User: The target is a UspA domain-containing protein from Gleimia, possibly just one domain of it: MAIVMSFHGNEESVMALRMAVQTAEVKNTSLEVLVAARNDFKDSKTESDALETLWNELENVKVPFRVSNAPVGVSVAESVLELAREVQAEMIVLGLRQGGSRITDLGVNASRILLDAPCPVLTTTQFGLF

The starting design is an 87-residue minibinder: MFKITGYKVFKTDDFSYLKVSFIDEDGDEEKLSVILRDDDEISLDTDSSGKKYSKEQIKEILKRLLEEVKDDEEAKEVVERILKLLD

Here is the predicted structure of the unmutated complex.
């Protein structure tokens, strides 16, 4: 059984990664980290910075983990859902960017994951719990 | 002459990430980041210093790193693959 999350190098995905690590450690389960497709990054420098951040966050993680890269040309939602089915995910941890208004504008990918997930979805924001 | 001061390797099934810390010929501390992709494409970036190195300088940095990683099989494999692709 595995905890699945996608990593994009932004604040909300860093918080989601930390929650996914904690969740996997508490449940004594494995972690699947799906790195955004290379074309989803602004440039290679931004991608490199994200990978370094990911590496630093995973450096001392005690649970088994696997890192994979989302394929180019496949939406974030489709990539996450396919991985969750493939590994029979116990949970998806989803980082949401909380906007300036009270109503969070859920993007197409977040909405699709929440509606189609084959397992529970735990959401976080760039501000952590809540 | 380039002096290696450190390195980090992050190898996954789909890509490898290498970061090399070094002192360049001007005495500046700099870093080189390399993404080695599953399809044998590589991306090379320096940190935000704005400093650029030639392909030959990058190969020299990596050849020096190869001497430092001879006992680290994972890093050695990644560095050798990158060097082969730069040829």
């Amino acid at each position: 059984m595995a905890i699945v999350m996608s990593f994009h190098g932004n604040e909300e995905s860093v918080m989601a990664l930390r929650m996914a690590v904690q969740t996997a450690e508490v449940k004594n389960t494995s972690l699947e980290v799906l790195v955004a497709a290379r074309n989803d990054f602004k440039d290679s420098k931004t991608e490199s910075d994200a990978l370094e951040t990911l590496w630093n966050e995973l450096e001392n993680v005690k649970v088994p983990f696997r890192v994979s890269n989302a394929p180019v040309g496949v939406s974030v939602a489709e990539s996450v859902l396919e991985l969750a089915r493939e590994v029979q995910a116990e949970m998806i941890v989803l980082g949401l960017r909380q906007g300036g208004s009270r109503i969070t504008d859920l993007g197409v990918n977040a909405s699709r994951i929440l509606l189609d997930a084959p397992c529970p979805v735990l959401t976080t924001t760039q501000f952590g719990l809540f | 002459m380039f002096k290696i001061t450190g390195y980090k390797v992050f190898k996954t099934d789909d890509f490898s990430y290498l970061k090399v810390s070094f002192i360049d010929e001007d005495g500046d501390e700099e870093k080189l980041s390399v993404i080695l992709r599953d399809d044998d494409e590589i991306s090379l970036d320096t940190d935000s210093s704005g400093k650029k190195y030639s392909k030959e300088q990058i190969k020299e940095i990596l050849k020096r790193l190869l001497e430092e990683v001879k006992d680290d099989e994972e890093a050695k494999e990644v560095v050798e693959r990158i060097l082969k692709l730069l040829d």

Where do they meet?

Model: The site spans the target's helical residues R38, S44, K45, E47, S48, D49, L51, E52, L54, W55 and N56, and its strand residues V35, V67, S68 and N69. The binder faces it with four strands and their loops. All structures and outcomes here are computed, so better or worse refers to a prediction, never a measured affinity.

User: Does the binder mutation R37→Y give the target a stronger partner than the starting design?

Model: No, a weaker one is predicted. On the binder's third strand, R37 forms a salt bridge with the target's E47, despite lying against the target's positive R38. Tyrosine still touches R38 and hydrogen bonds to E47, but the binder's I35 loses contact with the target's S48. The charge pair seems worth more than relief from the neighboring positive charge.

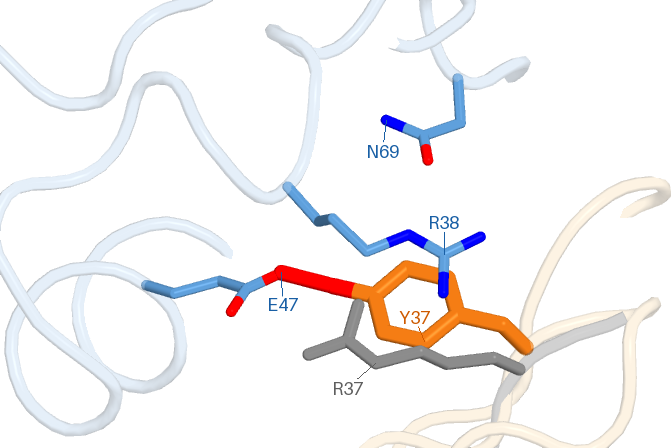
R37→Y near the target's R38, E47 and N69, with the old side chain in gray, the new one in orange and target residues in blue. The close-ups each come from a single predicted structure, whose polar contacts are dashed; only those that persist from model to model count as bonds in the text.

User: Would E74→K help or hurt the interaction?

Model: Neither, really, in the prediction. Position 74 is on the binder's second helix, where neither side chain keeps up any contact with the target. That probably explains why reversing the charge matters so little. The starting design remains the current lead.

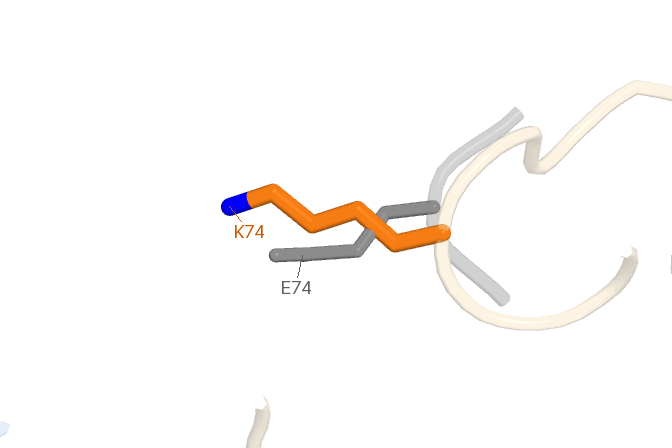
E74→K, with no target residue near enough to be drawn.

User: Claim: the Y17→F variant is a better binder than the current lead. Agree or disagree?

Model: Agree, it is predicted to bind better. Both rings sit on the binder's second strand and rest against the target's S48, L51 and E52, so the contacts alone don't explain the gain. Phenylalanine lacks only the hydroxyl, and may spare the cost of burying a polar group near L51. This variant becomes the current lead.

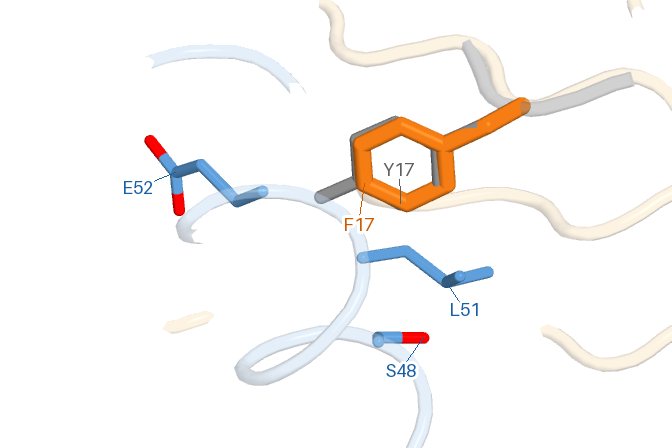
Y17→F beside the target's S48, L51 and E52.

User: Can the D39→Y variant out-bind the current lead?

Model: No, it falls short in the model. D39, in a binder loop, makes a salt bridge with the target's R38. Tyrosine gives that up without finding a lasting contact of its own, and the binder's I35 again loses the target's S48. A negative charge appears to suit this spot better than a ring.

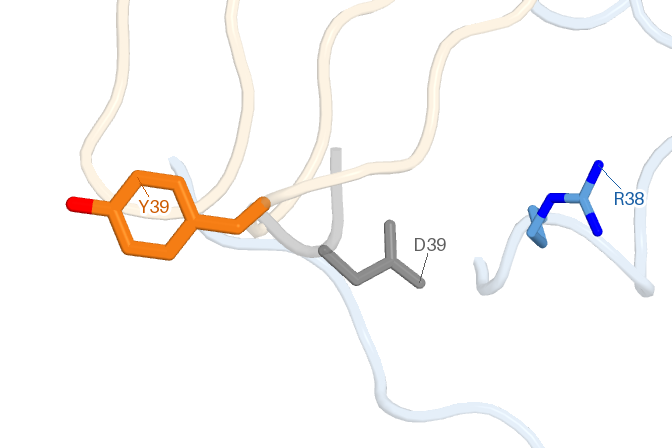
D39→Y beside the target's R38.

User: Do K31→R and R37→E together make a stronger partner?

Model: No, a much weaker one is predicted, and the model cannot place the binder reliably. Both positions are on the third strand, where K31 has no regular target partner in the current lead. Glutamate at 37 might attract the target's R38, but it would replace the salt bridge to the target's E47 with repulsion. That is a plausible cause, though the two mutations can't be separated.

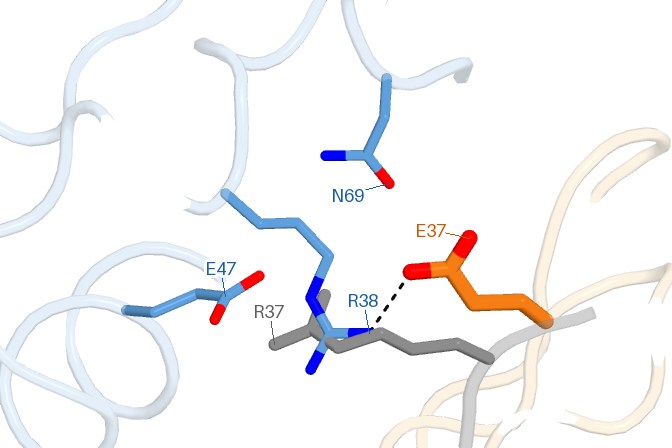
R37→E near the target's R38, E47 and N69.

User: Would E41→D help or hurt?

Model: Hurt, according to the prediction. On the binder's fourth strand, both acids form a salt bridge with the target's R38, so no lost contact accounts for it. Aspartate is one carbon shorter and generally less comfortable in a strand, and either could contribute. E41 stays.

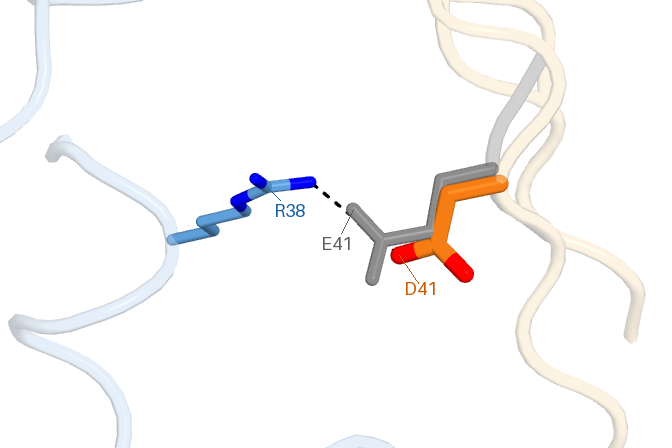
E41→D beside the target's R38.

User: Claim: the variant with T12→W and F17→R binds better than the current lead. Agree or disagree?

Model: Disagree; it is predicted to bind far worse, with no dependable bound arrangement. In the current lead, the loop residue T12 touches the target's V67, and F17 covers the target's S48, L51 and E52. Tryptophan may crowd the first spot, while arginine brings a charge next to greasy L51. Either or both could be responsible.

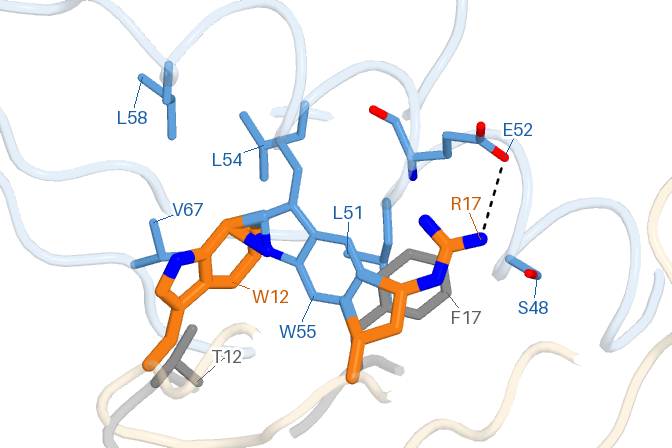
T12→W and F17→R among the target's S48, L51, E52, L54, W55, L58 and V67.

User: Can a variant with V9→L and F10→L out-bind the current lead?

Model: Yes, it is predicted to. Both are on the binder's first strand. V9 only grazes the target's W55 in the current lead, whereas L9 makes a backbone hydrogen bond to it, as V9 does in the starting design. F10 touches the target's L54, W55 and V67, while L10 keeps only L54. Elsewhere, the binder's K8 gains a salt bridge with the target's E52, and its D14 loses the target's S68.

The strand may settle more favorably despite the smaller side chain at 10, but neither mutation can take the credit alone. Both join F17 in the current lead.

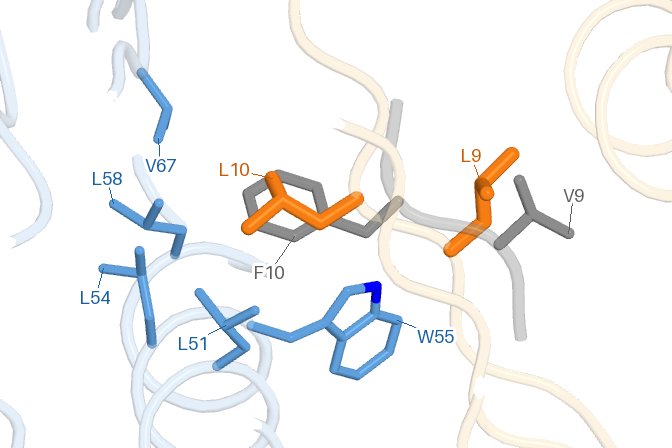
V9→L and F10→L near the target's L51, L54, W55, L58 and V67.

User: Does F17→L give the target a stronger partner?

Model: No, the model gives a far weaker one. Leucine reaches the same target residues, S48, L51 and E52, but its surroundings rearrange. The binder's K8 loses its salt bridge to E52, and L10 moves from the target's L54 to W55. New contacts from the binder's D14 to S68 and K19 to D49 don't make up the difference. Position 17 seems to need a flat ring, beyond simply being hydrophobic.

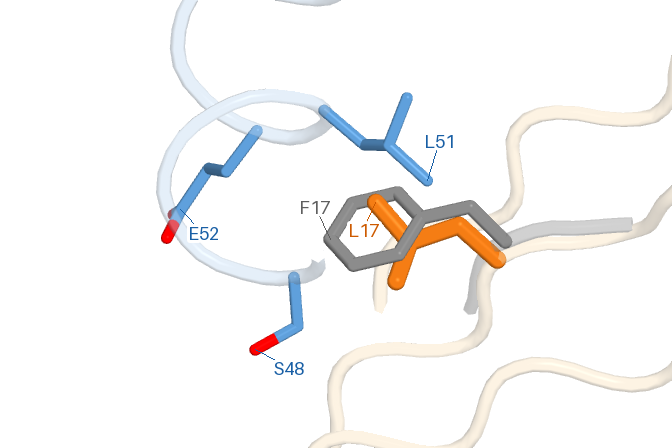
F17→L beside the target's S48, L51 and E52.

User: Would K19→N help or hurt?

Model: Neither, really; the predicted binding is about the same. K19, on the second strand, lies against the target's E52 and forms a salt bridge with it, while asparagine hardly reaches it. The binder's I35 loses the target's S48, but the binder's D47 also ends up away from the target's like-charged D49 and E52. These changes may offset each other, or the bridge may be worth little. The current lead keeps K19.

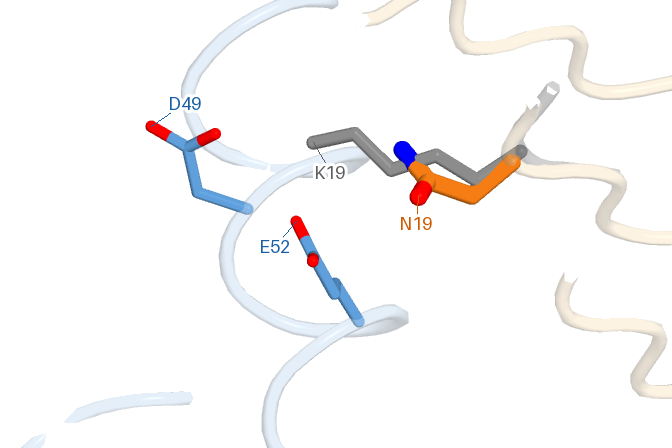
K19→N near the target's D49 and E52.

User: Claim: D45→V with L65→A makes a better binder. Agree or disagree?

Model: Disagree; the prediction is far worse, and the binder's placement is uncertain. D45, on the fourth strand, hydrogen bonds to the target's S44 and rests against S44 and K45. Valine's side chain cannot make that bond. L65, on the first helix, has no consistent target contact, but shrinking it could loosen the binder's fold. This pair doesn't show which matters more.

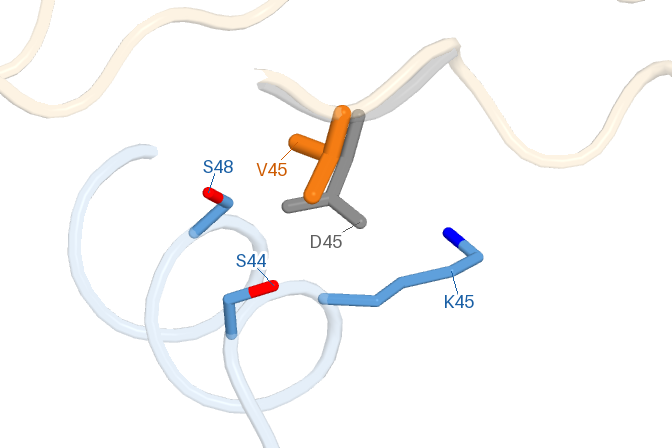
D45→V near the target's S44, K45 and S48, with the variant laid onto the earlier design's pose.

User: Can the D45→S variant out-bind the current lead?

Model: No, it falls far short in the prediction. Serine leaves the target's S44 and K45 and just brushes E52 as the binder shifts position. The binder's K8 loses its bonds to the target's E52 and N56, and L9 loses its hydrogen bond to W55. New contacts form, from K8 to the target's N60, L10 to W55 and D13 to R66, without rescuing it.

Because this mutation stands alone, it suggests that D45 helps hold the whole binder in register, and that a small polar group is not enough.

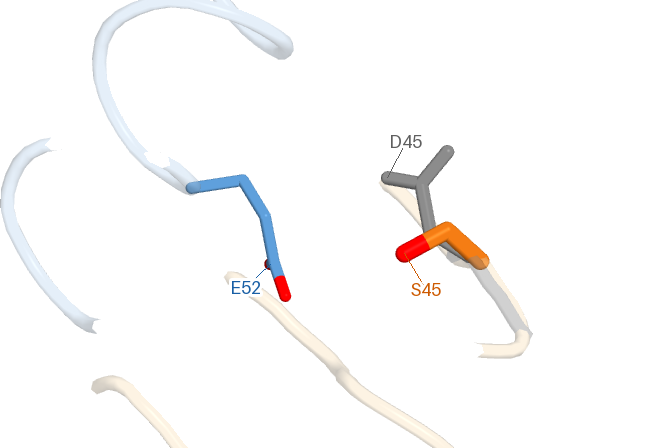
D45→S near the target's E52, with the old binder laid onto the new pose.

User: Do L10→I and K19→V give the target a stronger partner?

Model: No, a far weaker one is expected. Isoleucine touches the target's W55 instead of L54, and valine loses lysine's salt bridge, scarcely meeting E52. The binder's K8–E52, L9–W55 and D47–K45 links to the target also go, although its D45 gains a hydrogen bond to S48. Both new side chains branch close to the backbone and may alter how the strands sit. Since K19→N is tolerated, losing lysine's bridge is unlikely to be the whole explanation.

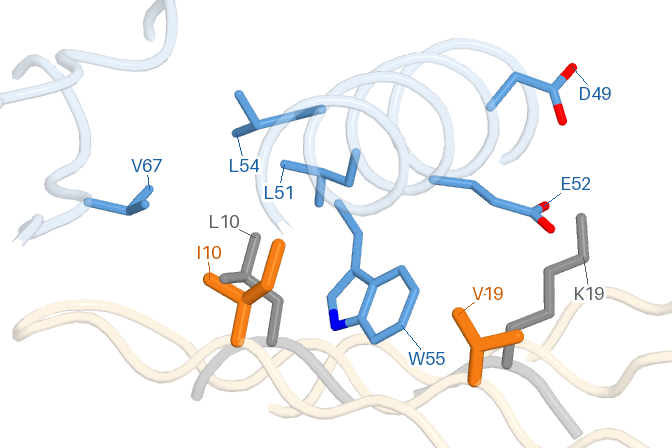
L10→I and K19→V among the target's D49, L51, E52, L54, W55 and V67.

User: Would D45→V with E68→K help or hurt?

Model: Hurt, and by a large predicted margin. Position 68, on the first helix, makes no lasting target contact with either side chain. The binder shifts, and V45 lies against the target's E52 instead of S44 and K45. The binder's L10 picks up the target's W55 and F65, and T12 hydrogen bonds to the backbone of V67, but K8 and L9 lose the same bonds as with D45→S. That resemblance points toward position 45, without clearing E68→K.

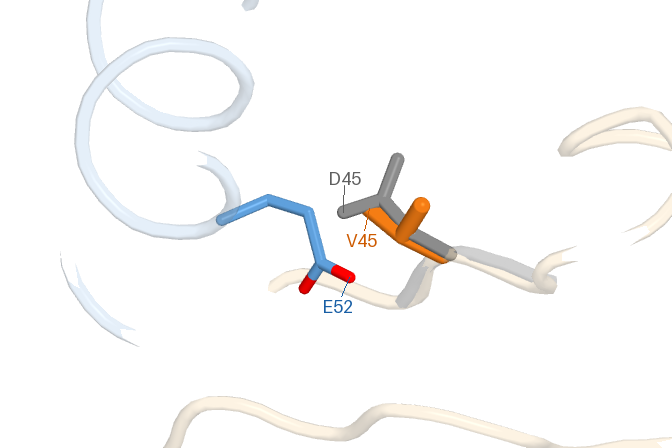
D45→V near the target's E52, with the old binder laid onto the new pose.

User: Claim: the K19→Y variant binds better than the current lead. Agree or disagree?

Model: Disagree; its modelled binding is far worse. Tyrosine still touches the target's E52, with a hydrogen bond replacing the salt bridge. The binder gains D13–R66 and D45–S48 links to the target, but loses K8–E52, L10–L54 and I35–S48. Given that the small asparagine is tolerated, the likelier problem is a bulky ring disturbing its neighbors.

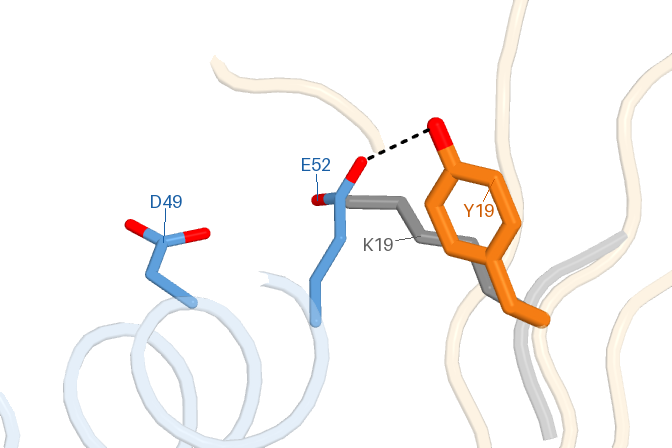
K19→Y near the target's D49 and E52.

User: Can a variant with S43→D and D45→V out-bind the current lead?

Model: No, it is predicted to fall far short, and no trustworthy complex emerges. In the current lead, S43 on the fourth strand only skims the target's S44, while D45 hydrogen bonds to it. An acid two positions along apparently cannot stand in for D45, though S43→D may do harm of its own.

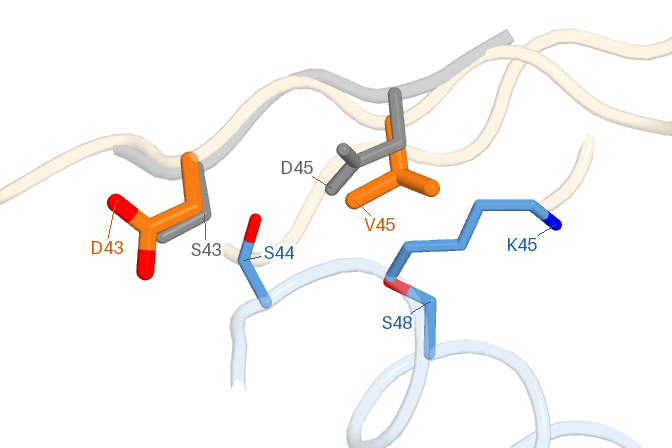
S43→D and D45→V near the target's S44, K45 and S48, with the variant laid onto the earlier design's pose.

User: Which design is best overall?

Model: The one carrying V9→L, F10→L and Y17→F. It is predicted to bind far better than the starting design, and its interface is modelled with confidence.

Its sequence is: MFKITGYKLLKTDDFSFLKVSFIDEDGDEEKLSVILRDDDEISLDTDSSGKKYSKEQIKEILKRLLEEVKDDEEAKEVVERILKLLD

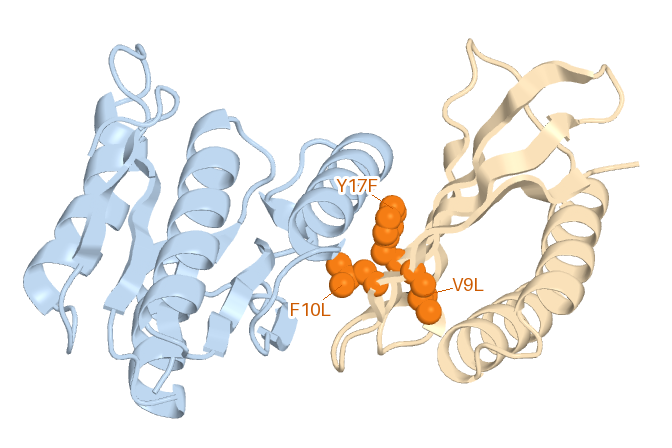
The final complex, with the target in pale blue, the binder in pale orange and side chains that differ from the start as orange spheres.

User: What does this target want from a binder?

Model: The predictions favor a hydrophobic center with well-placed charges around it. The binder's F17 covers the target's S48, L51 and E52, doing better than tyrosine and far better than leucine. The binder's F15 and I35 also meet L51, though neither is varied here. Leucines at 9 and 10 are favored as a pair, with a backbone hydrogen bond to the target's W55, contact with L54, and the neighboring K8 bridging to E52.

Around that center, the predictions favor D45 against the target's S44 and K45, R37 paired with the target's E47, and D39 paired with its R38. Glutamate beats aspartate at 41, although its bridge to R38 is not among the final design's contacts. Position 19 accepts lysine or asparagine.

The changes to avoid are tyrosine at 19, 37 or 39, giving up the ring at 17, and replacing D45, which goes with a large predicted loss in every variant that does so. New contacts deserve caution when they come at the expense of those made by the binder's first strand.